# Mutations at the interface of a minibinder and a bacterial M24 peptidase domain

The target is a bacterial protein containing a peptidase M24 domain. Its binding site combines hydrophobic strand residues with loops near both ends of the chain, and the binder is a helical protein of 78 residues. All structures and outcomes described here come from computation, not from measurement.

Target sequence: MDHYRAHKATTYHPPIVARNAHSGNPHYETGTGDDTAIRQDDLVLIDQWCKVDRPQSVYSDLTRMGYVGTEVPDRYAEVFAVVAAARDAAIACVREAFAEDRLLQGWEVDQACRDVIVEAGFGEAYIHRTGHSIGQEVHGNGANMDNLETHEQRRVMRNTCFSIEPGIYLPEFGIRSEVNVFVDGDGAVHVTGGPCQEAIVPILATN

Starting binder: MDDDDEDDLEEVVEEFRKLMESGPDDPEEILEMFKGMLKKAKSLKGLIVRFFFFIDFFPELEPEAQKIFKDYWEKMDN

In the starting model, the binder's third helix lies against target Ile38, Ile46 and Ile203, while its fourth meets the target's C-terminal loop. The first helix and nearby loops reach target Tyr4, Arg5 and Tyr12. Each candidate is made from the running best, initially this design, and compared with it.

## Glu60→Gln

When it comes to Glu60→Gln, predicted binding gets worse. Binder Glu60 sits in the loop after the third helix and packs against target Tyr4; with glutamine, the complex cannot be modelled confidently. The amide keeps the shape of glutamate without its charge, suggesting that the charge matters. The starting design is retained.

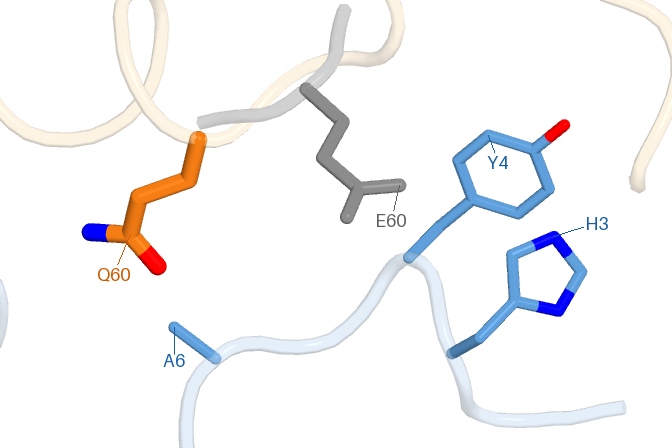
Glu60→Gln, overlaid on the earlier pose near target His3, Tyr4 and Ala6, with the old side chain gray, the new one orange and target residues blue. The close-ups each come from a single predicted structure, whose polar contacts are dashed; the discussion ignores those that don't recur across predictions.

## Leu19→Val and Glu60→Asp

With Leu19→Val and Glu60→Asp, the predicted interaction is essentially undisturbed. Binder Leu19, in the first helix, makes a backbone hydrogen bond to target Arg5, whereas neither new residue keeps a steady contact. Since aspartate gives up Tyr4 but remains acidic, charge may count for more than packing at position 60. Neither mutation is kept.

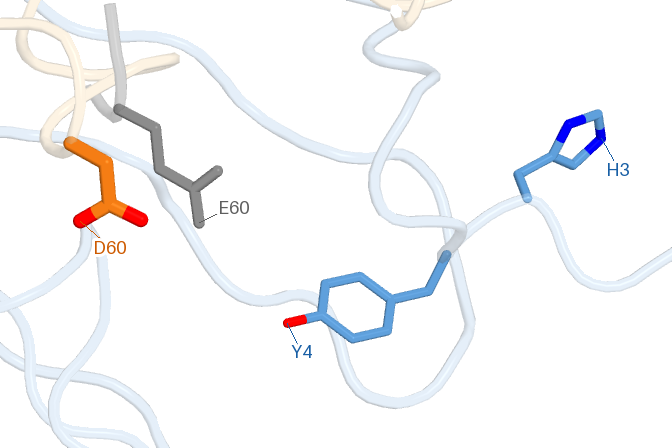
Glu60→Asp beside target His3 and Tyr4.

## Asp25→Glu and Glu60→Arg

Once Asp25→Glu and Glu60→Arg are introduced, the design becomes a weaker binder in the prediction. Binder Asp25, a loop residue, originally forms a salt bridge with target Arg5 and lies near the like-charged Asp2. The candidate yields no reliable pose and is dropped. Reversing the charge at position 60 is the more drastic change, but this pair cannot apportion the loss.

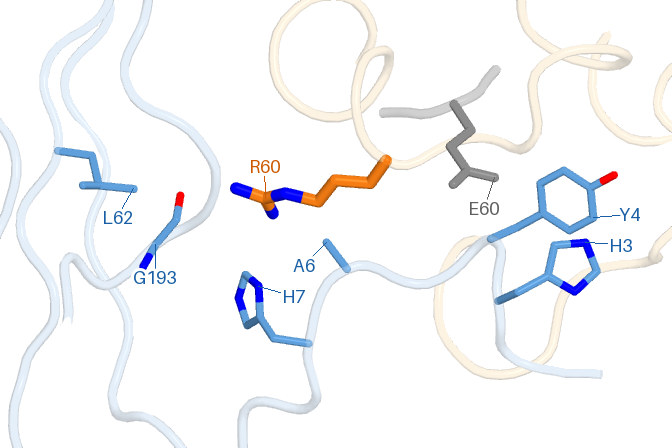
Glu60→Arg, overlaid on the earlier pose near target Tyr4, Ala6 and His7.

## Glu10→Phe and Glu60→Leu

For Glu10→Phe with Glu60→Leu, computed binding gets worse. Binder Glu10, in the first helix, only grazes target Pro14, and replacing both acids with hydrophobic residues leaves the binder's placement uncertain. This fits a preference for an acid at position 60, although the phenylalanine may also contribute. Both mutations are discarded.

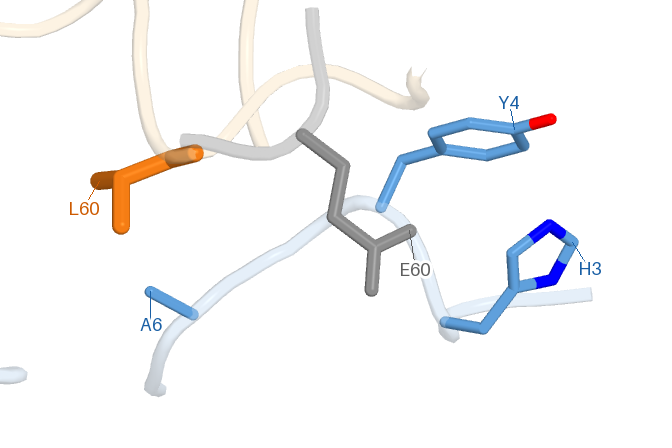
Glu60→Leu, overlaid on the earlier pose near target His3, Tyr4 and Ala6.

## Gln66→Met

Under Gln66→Met, the modelled interaction is largely undisturbed. From the fourth helix, binder Gln66 hydrogen-bonds to the backbone of target Pro202, Ile203 and Ala205. Methionine cannot reproduce these bonds and merely brushes target Val201. The contacts do not explain why this costs so little. Glutamine stays.

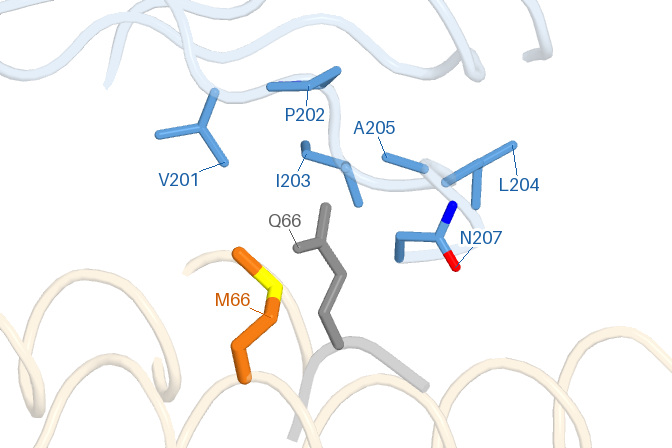
Gln66→Met beside target Val201 to Ala205 and Asn207.

## Ile55→Phe

Once Ile55→Phe is introduced, the binder is predicted to be neither tighter nor weaker. Binder Ile55, in the third helix, has only marginal contact with target Arg64, and the larger ring finds no steady partner. Binder Lys70 gains packing against target Leu204, without evident benefit. The mutation is not kept.

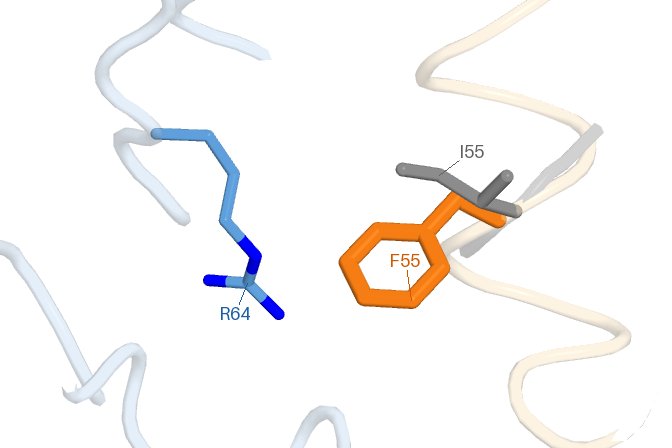
Ile55→Phe near target Arg64.

## Glu60→Arg

With Glu60→Arg alone, predicted binding gets worse. In place of the binder glutamate resting on target Tyr4, arginine again gives no trustworthy pose, so this mutation is enough to cause a loss. Every non-acidic replacement tried here accompanies a decline, plausibly because the nearby target surface favors negative charge. The starting design remains the running best.

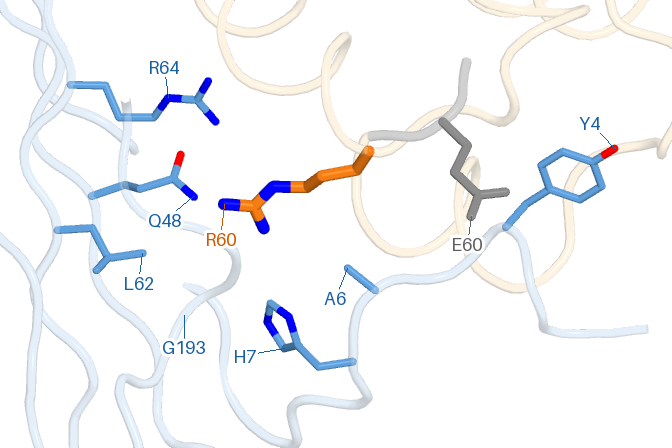
Glu60→Arg, overlaid on the earlier pose near target Tyr4, His7 and Arg64.

## Lys39→Ser and Ile48→Val

Due to Lys39→Ser and Ile48→Val, the predicted interaction is reinforced. Binder position 39, in the second helix, has no steady target contact before or after. In the third helix, Ile48 packs against target Ile38 and Ile203, while valine keeps only Ile203. Binder Lys45 also loses its salt bridge to target Asp35.

The smaller side chain may let the helix settle more comfortably, but the contacts offer no clear explanation, and neither mutation is tested alone. This candidate becomes the running best.

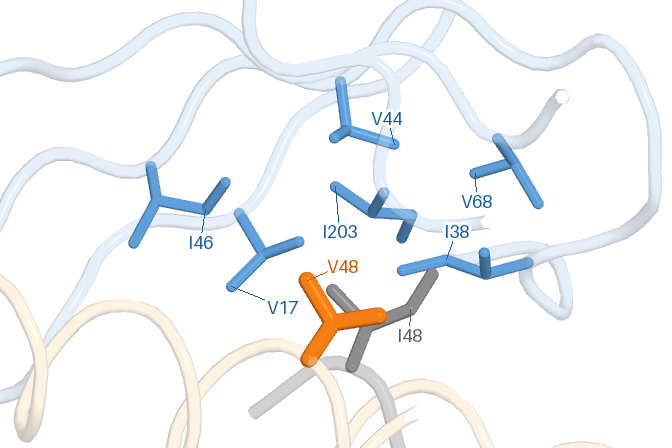
Ile48→Val among target Ile38, Val44, Ile46 and Ile203.

## Phe51→Met

Once Phe51→Met is introduced, predicted affinity is about the same. Binder Phe51, in the third helix, packs on target Val201 and Ile203; methionine retains only the latter. The pose shifts, with binder Phe52 losing target Arg64 and Val201 as Ile55 gains Val201 and Gln66 gains Ala205. These exchanges may cancel, and phenylalanine is retained.

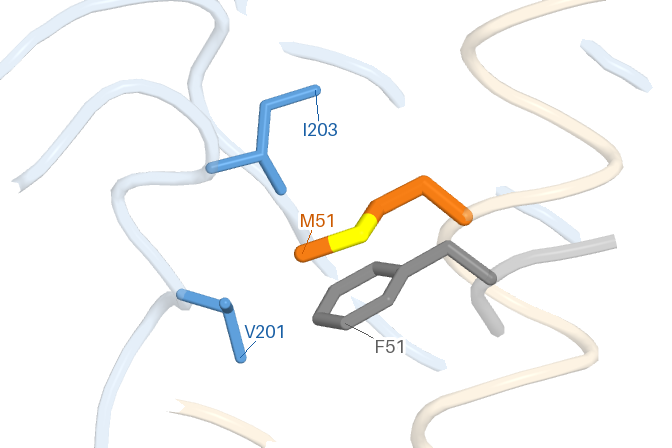
Phe51→Met beside target Val201 and Ile203.

## Phe52→Met

When it comes to Phe52→Met, predicted binding gets better. Binder Phe52 sits centrally in the interface, against target Ile46, Arg64, Met65, Gly66, Val201 and Ile203. Methionine keeps all but Met65, while binder Ile55 gains target Val201 and Trp73 gains target Gln40.

A flexible hydrophobic chain probably fits this strand surface better than a rigid ring, allowing other residues to approach. The mutation joins the running best.

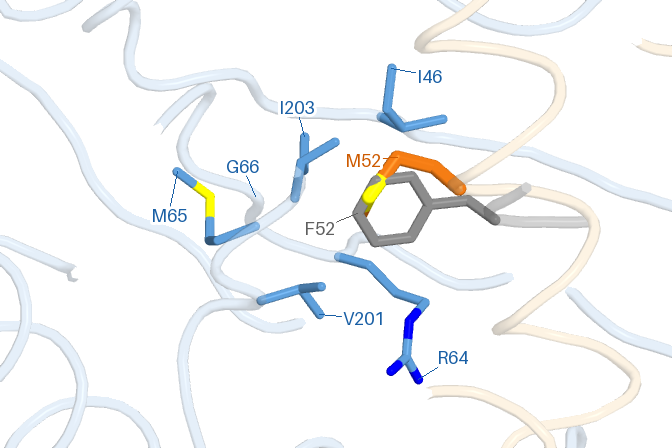
Phe52→Met against target Ile46, Arg64, Gly66, Val201 and Ile203.

## Pro63→Lys

Due to Pro63→Lys, the computed interaction is reinforced. Binder Pro63, early in the fourth helix, has no steady partner, whereas lysine reaches the target's terminal Asn207. Binder Asp56 meanwhile loses its hydrogen bond to target Gln48. The gain may reflect the longer reach of lysine or the release of proline's backbone constraint. Lysine is carried forward.

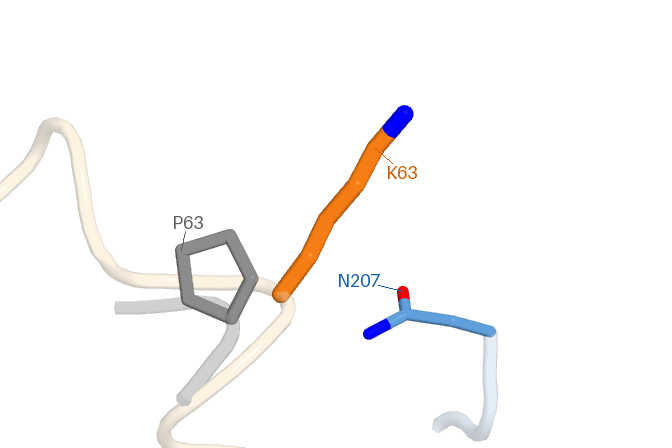
Pro63→Lys near target Asn207.

## Val13→Gln and Leu44→Asn

Once Val13→Gln and Leu44→Asn are introduced, the design becomes a tighter binder in the prediction. Binder Val13, in the first helix, has no steady contact by this stage; glutamine packs on target Pro15 and Cys50 and hydrogen-bonds to target Gln48. In the third helix, Leu44 only skims target Ile38, whereas asparagine hydrogen-bonds to its backbone.

Binder Asp56 regains its bond to target Gln48, while Lys63 and Trp73 lose target Asn207 and Gln40, respectively. Both amides appear to find polar partners that the aliphatic residues could not use, although their contributions are not separated. The pair enters the running best.

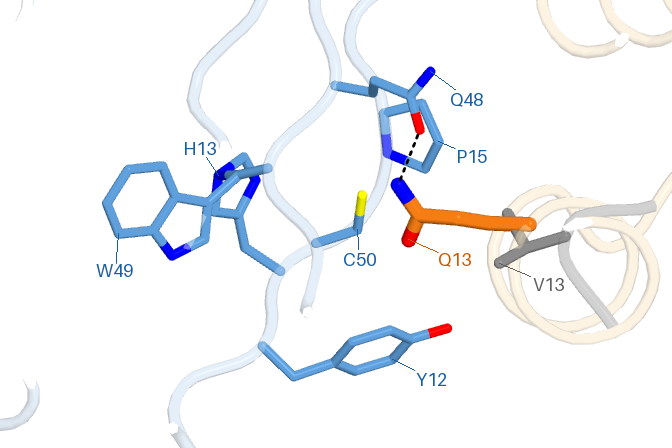
Val13→Gln near target Pro15, Gln48 and Cys50.

## Asp3→Glu

For Asp3→Glu, predicted binding stays about where it was. Neither acid, in the binder's N-terminal loop, contacts the target steadily, so little change is expected. Binder Gln13 loses its packing on target Cys50 without apparent cost. The running best stands.

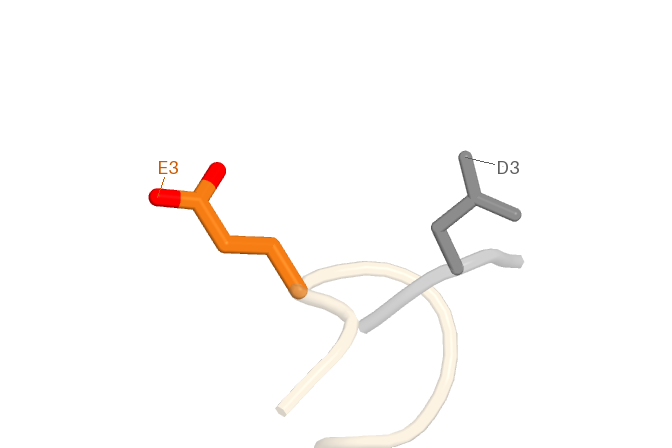
Asp3→Glu, with the old binder overlaid on the new pose and no target residue close enough to draw.

## Glu10→Thr and Glu62→Leu

With Glu10→Thr and Glu62→Leu, the modelled interaction is essentially undisturbed. Binder Glu10 now packs on target Tyr12 and Pro14, while the shorter threonine only grazes Pro14 and Pro15. In the fourth helix, Glu62 brushes target Val201 and Pro202, and leucine just Val201. Both positions seem peripheral, and neither mutation is adopted.

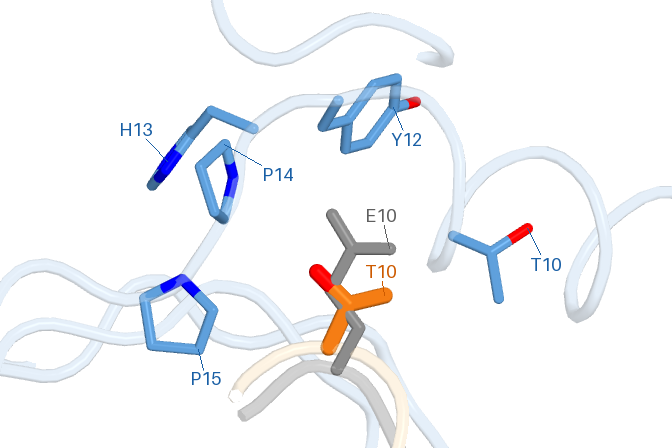
Glu10→Thr near target Tyr12, Pro14 and Pro15.

## Asp56→Ala and Glu62→Ile

Once Asp56→Ala and Glu62→Ile are introduced, the binder is predicted to be neither tighter nor weaker. Binder Asp56, in the third helix, hydrogen-bonds to target Gln48 and forms a salt bridge with Arg64; alanine keeps only packing against Arg64. Isoleucine loses the faint contacts of Glu62. The polar bonds may barely repay the cost of shedding water, or the mutations may offset each other. Neither is kept.

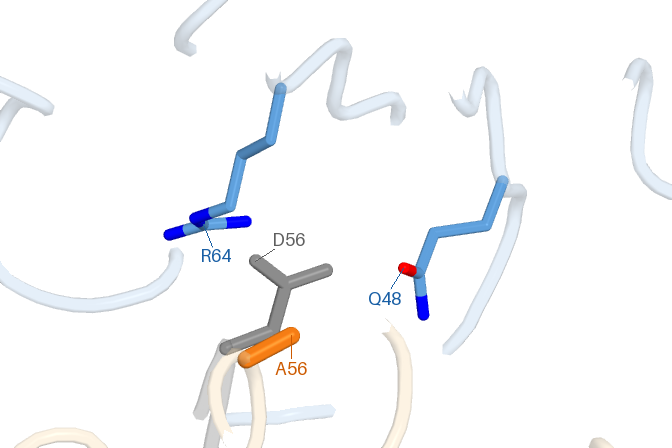
Asp56→Ala beside target Gln48 and Arg64.

## The final design

The best design overall carries Val13→Gln, Lys39→Ser, Leu44→Asn, Ile48→Val, Phe52→Met and Pro63→Lys. It is predicted to bind far better than the starting design, and its interface is modelled with confidence.

Final binder: MDDDDEDDLEEVQEEFRKLMESGPDDPEEILEMFKGMLSKAKSNKGLVVRFMFFIDFFPELEKEAQKIFKDYWEKMDN

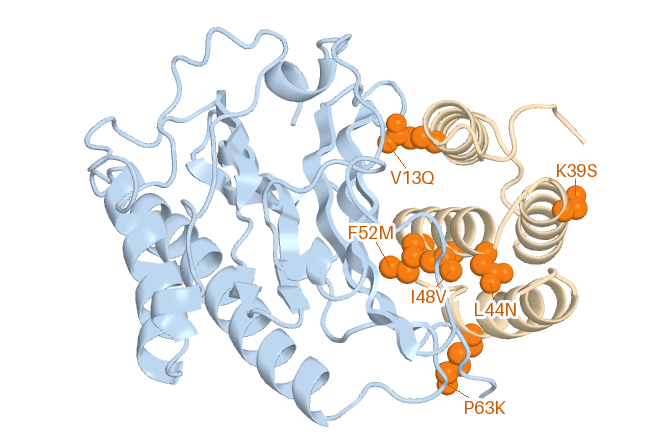
The final complex, with the target pale blue, the binder pale orange and side chains that differ from the start as orange spheres.

## What the target wants from a binder

The predictions favor a hydrophobic third helix, with binder Val48, Val49, Phe51, Met52, Phe53 and Ile55 covering target Val17, Ile38, Ile46, Val201 and Ile203. Binder Phe69 and Trp73 extend this surface over target Leu204. Fit appears to matter more than bulk: methionine is preferred to phenylalanine at position 52, and a ring at 55 adds nothing.

Around this core, the models favor the amide pair Gln13 and Asn44, bonding to target Gln48 and the Ile38 backbone, and lysine over proline at binder position 63. The polar bonds of binder Asp56 and Gln66 appear replaceable. The main change to avoid is removing the acid at binder position 60, although that preference is tested only in the starting design.